Engineer: The target is the archaeal Ribonuclease P protein component 2: MMKPILPSLKEKKRYVVFEVKSKNKIKFDSVKSEIFSVTNKMLGEFETSKAGLMFLDDWSGQRGILRVNHTYMDKLKASLLFVKDINKYDVIIQSRGVSGILKKARNKFLYN

The starting minibinder is: DDSDFIIIAKKTFLKLLKKGDRSEIFNFLAFIVSKSDDDDDDDIFWQLAESFASRYFKRMKKILSQ

Backbone model:
Amino acid sequence: MMKPILPSLKEKKRYVVFEVKSKNKIKFDSVKSEIFSVTNKMLGEFETSKAGLMFLDDWSGQRGILRVNHTYMDKLKASLLFVKDINKYDVIIQSRGVSGILKKARNKFLYN
Amino acid sequence: DDSDFIIIAKKTFLKLLKKGDRSEIFNFLAFIVSKSDDDDDDDIFWQLAESFASRYFKRMKKILSQ
């Protein structure tokens, strides 16, 4: 009787727009690898897998978009604070904003 | 009143920093971040969490340089 949409309604997603601040331009692939590495260290691999982290292809002005399960959004944002360097370059990663709607996240926080 | 919360949060962070348990510090920062406004990158609670994280890294650097 029950329709198979219950799991998708339970797993609401958030789009976190982040910015990588550094004296040097940092490659997107390196950013993705380091964020995953730090998140795994902070949450553990099991909880990180539950967070449903997905990098969208957006990469502009040293800003990217991460999709995350809404229940892990705060822990993801906190884990970004623990990234200190990427490829030996000092970085600060800051959340620019969050939205449940991808188009809004892109328009408001990624592309200004 | 946010000023009372900020005073208590700073005292709590200092206790956690002395303990040095990274997991407890991370969970506390996640709690502080949870109070921030998602639409405001000048949000005081986000700035507070960044300040705490920066202080954590400074302490770790100091310990490693001894």
């Amino acid at each position: 009787m029950m329709k198979p949409i219950l799991p998708s309604l339970k797993e609401k997603k958030r789009y976190v727009v982040f910015e990588v601040k550094s004296k040097n331009k940092i490659k997107f692939d390196s950013v993705k690898s380091e964020i995953f590495s730090v998140t795994n260290k902070m949450l553990g691999e099991f909880e990180t897998s539950k967070a449903g982290l997905m990098f969208l292809d957006d990469w502009s002005g040293q800003r990217g978009i991460l999709r995350v399960n809404h229940t892990y959004m705060d822990k993801l944002k906190a884990s970004l604070l623990f990234v200190k360097d990427i490829n030996k370059y000092d970085v600060i990663i800051q959340s620019r904003g969050v939205s449940g709607i991808l188009k809004k996240a892109r328009n408001k926080f990624l592309y200004n | 009143d946010d000023s009372d919360f900020i005073i208590i949060a700073k005292k709590t962070f200092l206790k956690l920093l002395k303990k040095g348990d990274r997991s407890e510090i991370f969970n506390f920062l996640a709690f502080i971040v949870s109070k921030s406004d998602d639409d405001d990158d000048d949000d005081i609670f986000w700035q507070l969490a960044e300040s705490f994280a920066s202080r954590y890294f400074k302490r770790m650097k100091k310990i490693l340089s001894q």

Analyst: Every structure and outcome here is computed, so the verdicts reflect predicted interfaces rather than measured affinities.

Engineer: The first step is L29→E/A30→Q/D38→Y in the binder. On the target, L29 rests against F82 and A30 against K75, while D38 forms a salt bridge with K77 and touches V98. What happens?

Analyst: Predicted affinity decreases sharply, and the model cannot place the binder reliably. A charge beside the target's F82 or the lost salt bridge could be responsible, but the effects can't be separated. The starting design remains the reference for comparison.

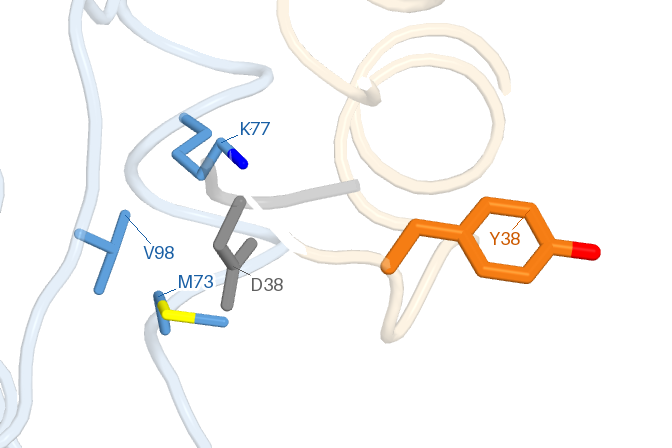
D38→Y is overlaid on the earlier pose near M73, K77 and V98, with the old side chain gray, the new one orange and target residues blue. In every panel, a dashed line is a polar contact in that particular model; the text counts only contacts that most of the models share.

Engineer: What about V33→E/D39→Y/F57→I? V33 meets the target's K77, D39 pairs with its K108, and F57 lies against its F82 and K84.

Analyst: This is a much poorer predicted binder, with no dependable pose. It gives up a nonpolar side chain, a charge pair and an aromatic ring together, and any of those might matter.

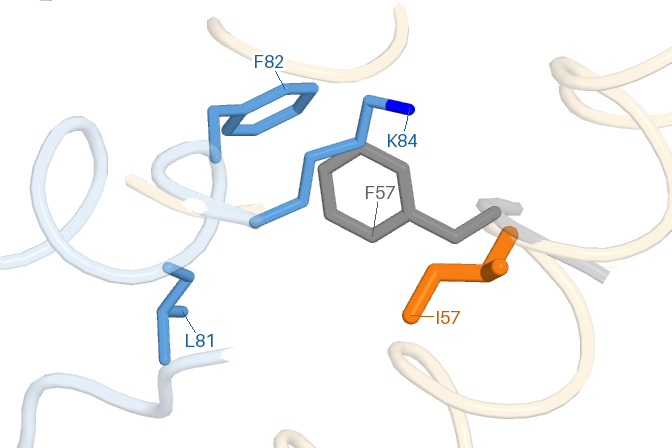
F57→I is overlaid on the earlier pose near target L81, F82 and K84.

Engineer: Next is E50→Q, in the binder's third helix, where the glutamate leans on target L81.

Analyst: Computed binding goes up, and this becomes the reference. Q50 keeps that contact, and a neutral amide probably sits more comfortably beside leucine than a charge does. The target's F82 also gains binder A53 as a partner and loses F57.

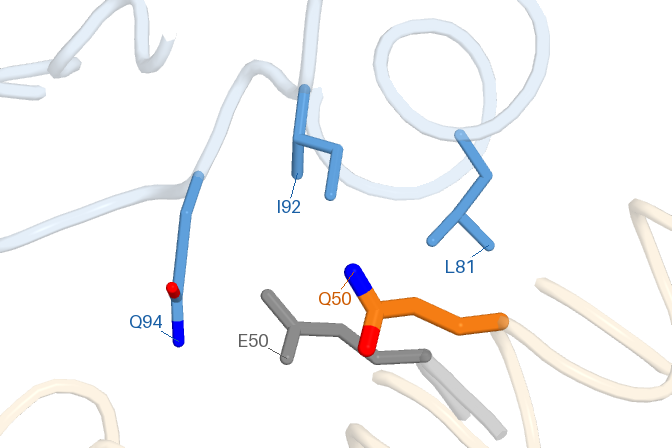
E50→Q is shown with target L81, I92 and Q94.

Engineer: And R22→Q/S34→Y/A49→W? R22 hydrogen-bonds to the backbone of target K41, S34 touches target D74, and A49 only grazes target L81.

Analyst: The calculation strongly disfavors it and settles on no trustworthy arrangement. Two large rings replacing small side chains may crowd the interface, though losing the arginine could also contribute.

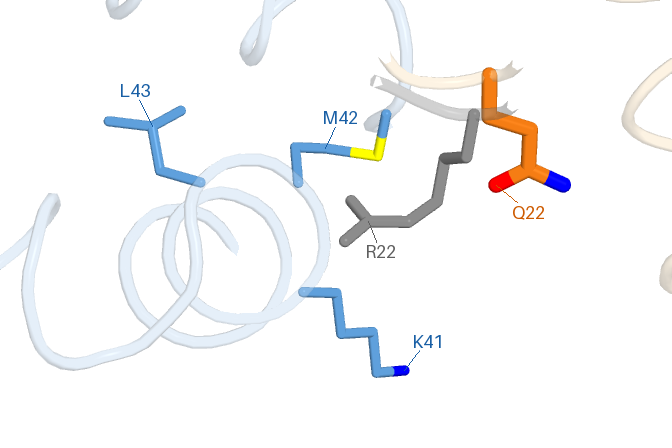
R22→Q is overlaid on the earlier pose near target K41, M42 and L43.

Engineer: How does A53→S fare? This third-helix alanine sits against the target's L81 and F82.

Analyst: It is far less likely to bind, by the model. S53 keeps F82 but loses L81. A hydroxyl is presumably costly on a hydrophobic patch that offers it no hydrogen bond.

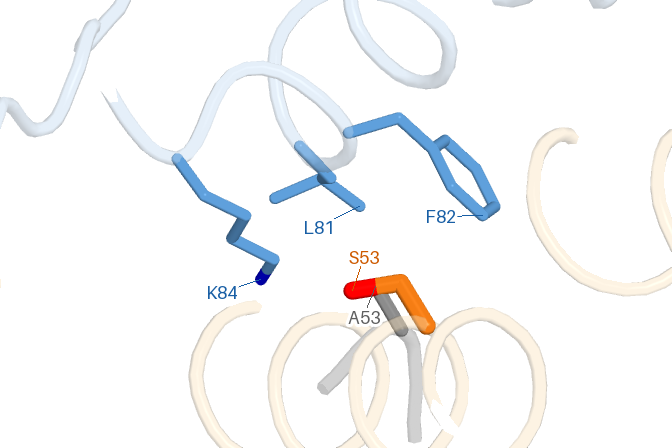
A53→S is shown with target L81, F82 and K84.

Engineer: Consider R22→Y/V33→Y/A49→L. R22 bonds to the target's K41 backbone, V33 contacts its K77 and A78, and A49 just reaches its L81.

Analyst: Computed binding goes down steeply, and the placement is uncertain. Extra bulk at binder positions 33 and 49 may hold the helices apart, but no substitution is isolated.

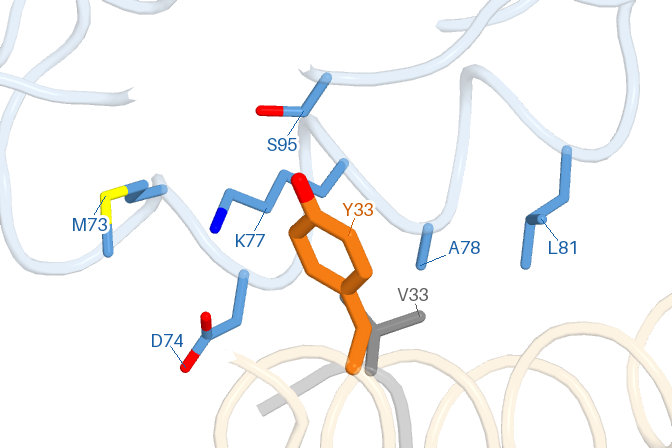
V33→Y is overlaid on the earlier pose near target M73, D74, K77, A78, L81 and S95.

Engineer: What does D38→T do? In the reference, this loop aspartate has a salt bridge to target K77, a hydrogen bond to S95 and contact with G97.

Analyst: Predicted affinity decreases. T38 makes no lasting contact with the target, which suggests that the negative charge helps hold the loop beside the lysine.

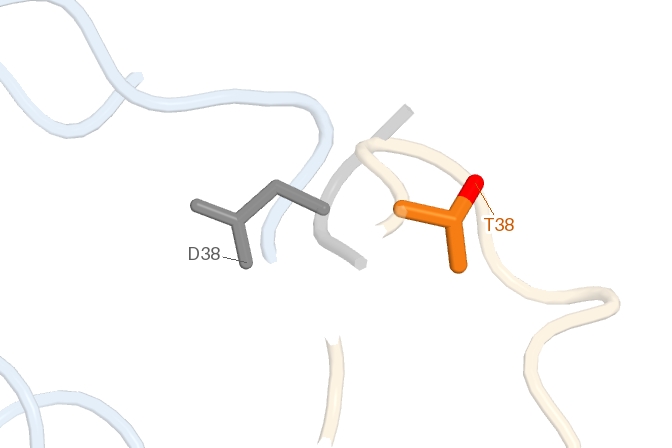
D38→T is shown with the old binder overlaid on the new pose and no target residue close enough to draw.

Engineer: Then D37→N, next door in the binder's loop. D37 has no persistent partner on the target.

Analyst: That is a much better predicted binder and the new reference. N37 has no persistent partner either, but binder D39 now meets target F109, and F57 replaces A53 against target F82. Removing one charge from a run of aspartates may help the loop settle, though the contacts don't explain so large a gain.

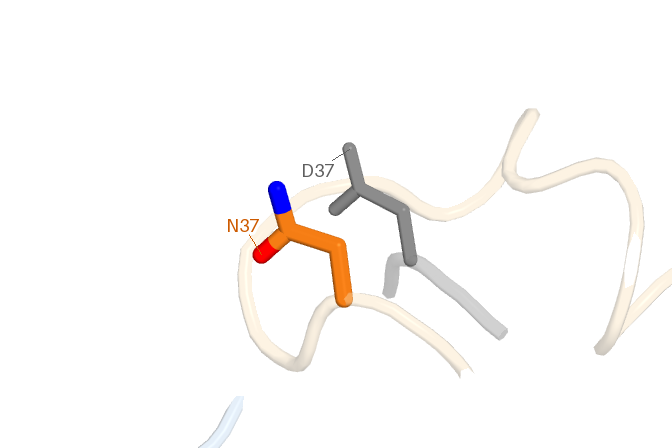
D37→N is shown with no target residue close enough to draw.

Engineer: What about L29→I/A30→N/D38→Q? L29 touches target F82 and A30 target K75. D38 pairs with target K77 and lies against V98, with a hydrogen bond between their backbones.

Analyst: It is heavily disfavored by the calculation, which finds no convincing pose. Losing D38's charge may contribute, as threonine suggested, but the two helix substitutions could matter as much.

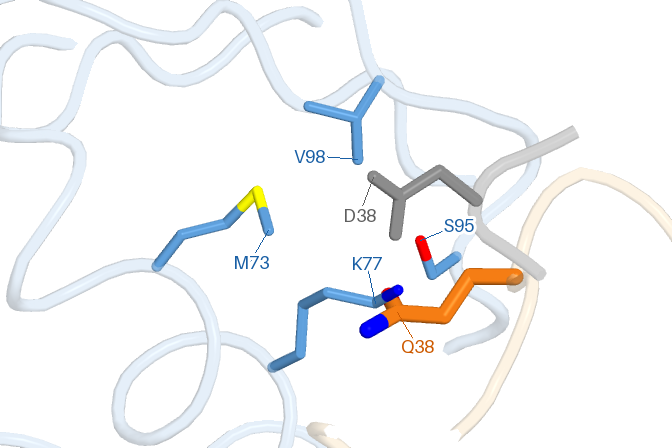
D38→Q is overlaid on the earlier pose near target M73, K77, S95 and V98.

Engineer: Suppose A53→S is made in this reference, where the alanine touches only target L81.

Analyst: Predicted affinity decreases greatly, and this time the binder has no reliable position. The altered loop apparently doesn't make a polar group acceptable beside that leucine.

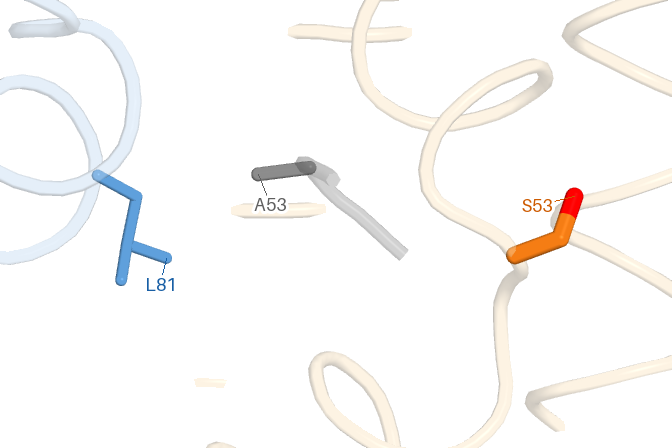
A53→S is overlaid on the earlier pose near target L81.

Engineer: And S54→N? This third-helix serine has no regular contact with the target.

Analyst: Computed binding goes down. N54 hydrogen-bonds to target K84 and binder A53 gains target F82, but F57 loses F82 and W46 loses target S95. The new bond may be worth less than the aromatic packing lost in this design.

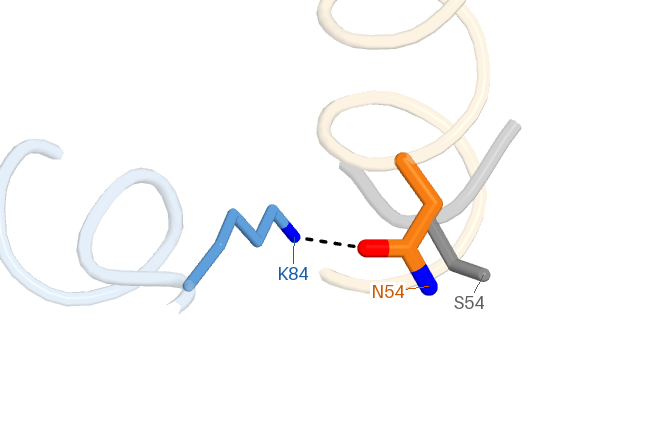
S54→N is shown with target K84.

Engineer: Next is S34→A, in the binder's second helix, where the serine touches target D74.

Analyst: By the model, it is much less likely to bind. A34 still touches D74, so the contacts don't account for the drop. A hydroxyl may simply suit a spot beside a carboxylate better.

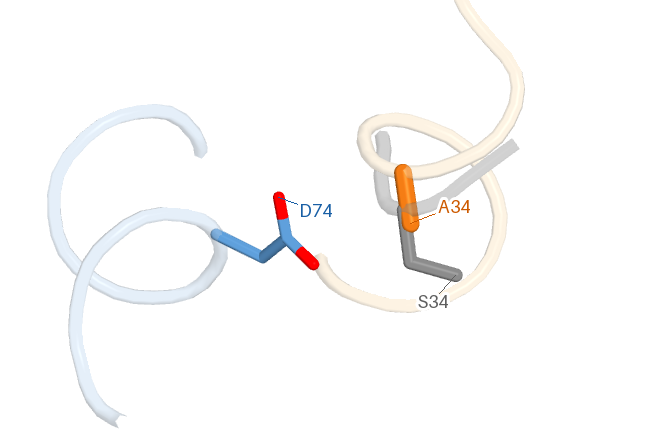
S34→A is shown with target D74.

Engineer: What about F26→L? The ring nestles among the target's M42, L43, K75, A78, S79 and F82.

Analyst: Predicted affinity is essentially unchanged, so the reference keeps F26. Leucine retains target M42, L43 and A78. Binder R22 and N27 gain hydrogen bonds to the target's M42 backbone and K75, respectively, while S34, D39 and W46 lose contacts. A smaller hydrophobic side chain seems tolerable, perhaps because its neighbors adjust.

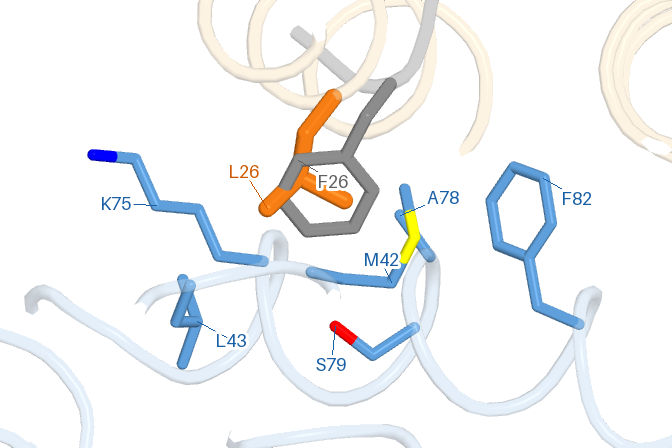
F26→L is shown with target M42, L43, K75, A78, S79 and F82.

Engineer: How about A53→E, at the alanine facing target L81?

Analyst: It makes a far poorer predicted binder, with no credible pose. Together with serine, this suggests that the spot suits a small nonpolar side chain, and glutamate adds both bulk and charge.

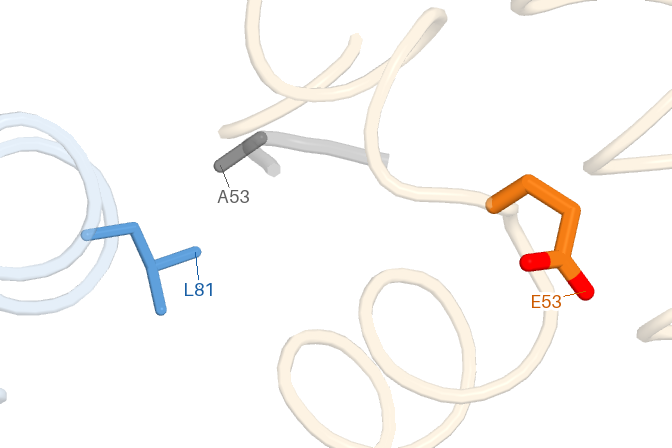
A53→E is overlaid on the earlier pose near target L81.

Engineer: And A30→D? That second-helix alanine lies against target K75.

Analyst: The calculation disfavors it by a wide margin. D30 forms a salt bridge with K75, but also sits close to the target's negative D74, which trades binder S34 for V33 as a partner. Repulsion probably outweighs the new charge pair.

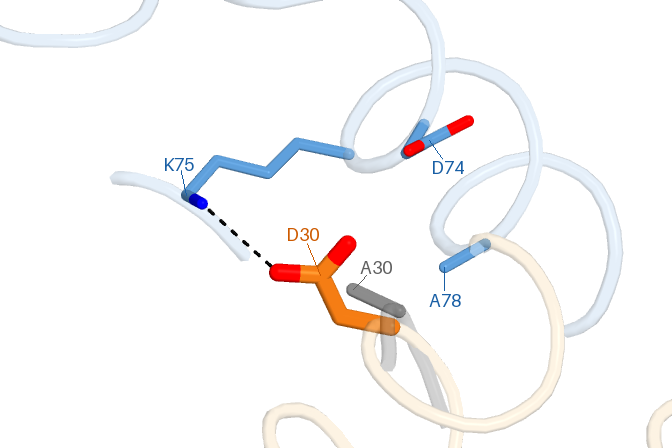
A30→D is shown with target D74, K75 and A78.

Engineer: What does A49→I do by itself? The alanine only brushes target L81.

Analyst: Computed binding goes down a long way, and the pose becomes uncertain. There may be little room here, which would also fit the steps containing tryptophan and leucine at this position.

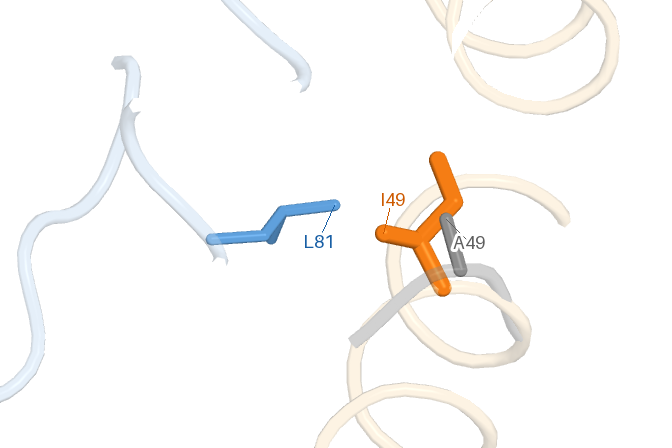
A49→I is overlaid on the earlier pose near target L81.

Engineer: Then Y56→F, where the binder's tyrosine rests on target F82.

Analyst: The calculation rates it about level, so Y56 stays. F56 keeps F82 and adds target M42, while other contacts come and go. The hydroxyl appears dispensable, with the ring doing the packing.

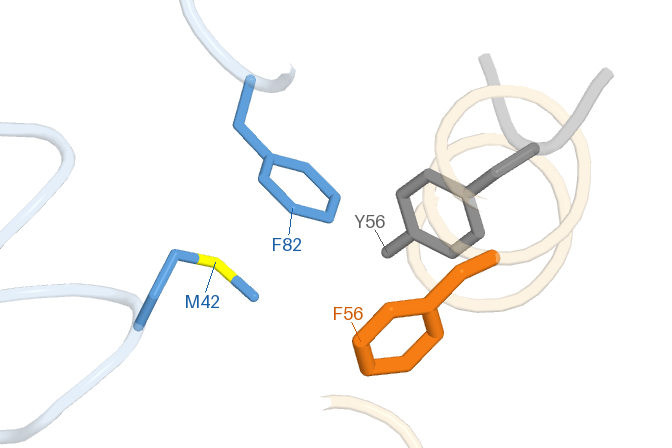
Y56→F is shown with target M42 and F82.

Engineer: What about A30→V/F31→K/Q47→N? A30 contacts target K75, while F31 and Q47 have no sustained target contact.

Analyst: Predicted affinity increases, and all three substitutions enter the reference. V30 reaches target D74, K75 and A78, while K31 and N47 remain without steady partners. Valine plausibly fills space without bringing a charge near D74, but the gain belongs to the set.

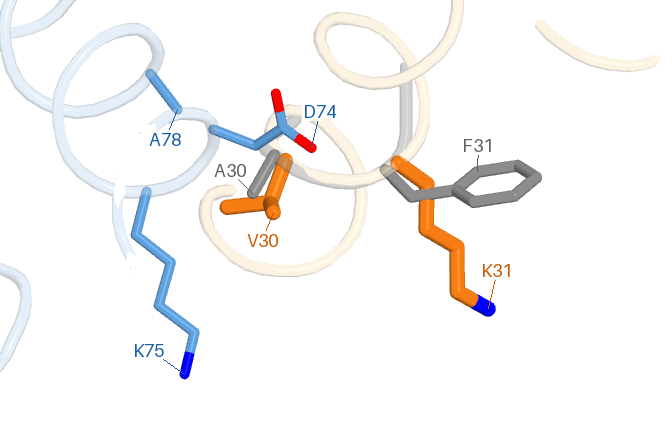
A30→V and F31→K are shown with target D74, K75 and A78.

Engineer: And S54→N in this reference, where the serine still has no regular target partner?

Analyst: Computed binding holds about steady, so S54 stays. N54 again hydrogen-bonds to target K84, and binder L29 gains target L81. No packing is lost this time, which may be why the earlier penalty disappears.

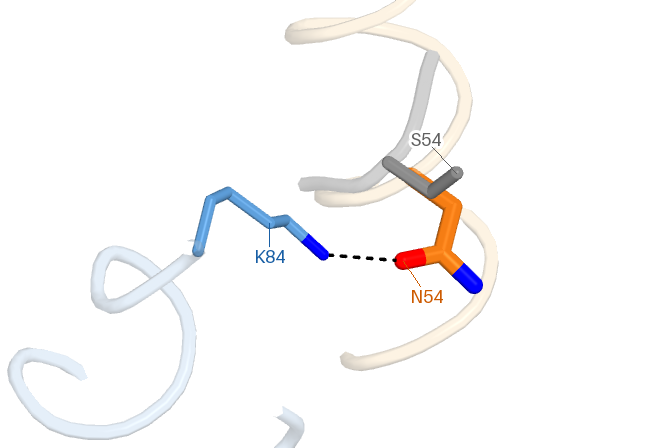
S54→N is shown with target K84.

Engineer: Which design comes out best overall?

Analyst: The one carrying A30→V/F31→K/D37→N/Q47→N/E50→Q, a far better predicted binder than the start, with a confidently modelled interface: DDSDFIIIAKKTFLKLLKKGDRSEIFNFLVKIVSKSNDDDDDDIFWNLAQSFASRYFKRMKKILSQ

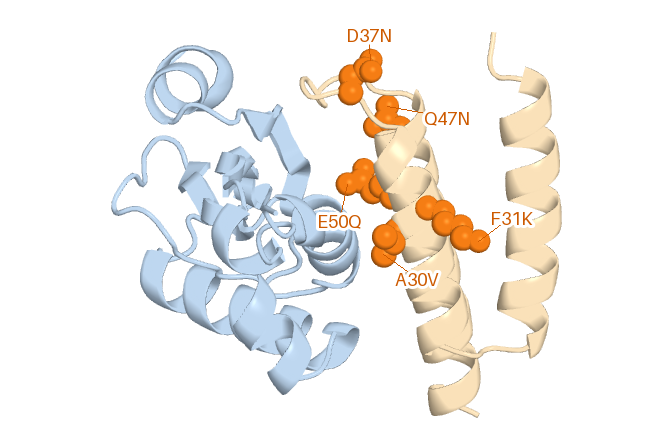
The whole final complex is shown with the target pale blue, the binder pale orange and side chains that differ from the start as orange spheres.

Engineer: So what does this target want from a binder?

Analyst: The predictions favor nonpolar cover for the target's M42, L43, A78, L81 and F82. Binder F26, L29, V30, V33, Y56 and F57 supply much of it, with leucine tolerated at 26 and phenylalanine at 56. Binder W46 spans target K77, L81, Q94 and S95, and R22 bonds to the target's K41 backbone, though neither is tested alone. Facing target L81, the model prefers small alanines at binder 49 and 53 and a neutral glutamine at 50. Beside target D74, it prefers serine to alanine at 34.

In the binder's loop, the predictions favor asparagine at 37 and aspartate at 38. In the best design, D38 bonds backbone to backbone with target V98, while D40 and D41 form salt bridges with target K77 and R96. The calculation argues against polar side chains at binder 53, bulk at 49 and a negative charge at 30, where even a new salt bridge comes with weaker predicted binding.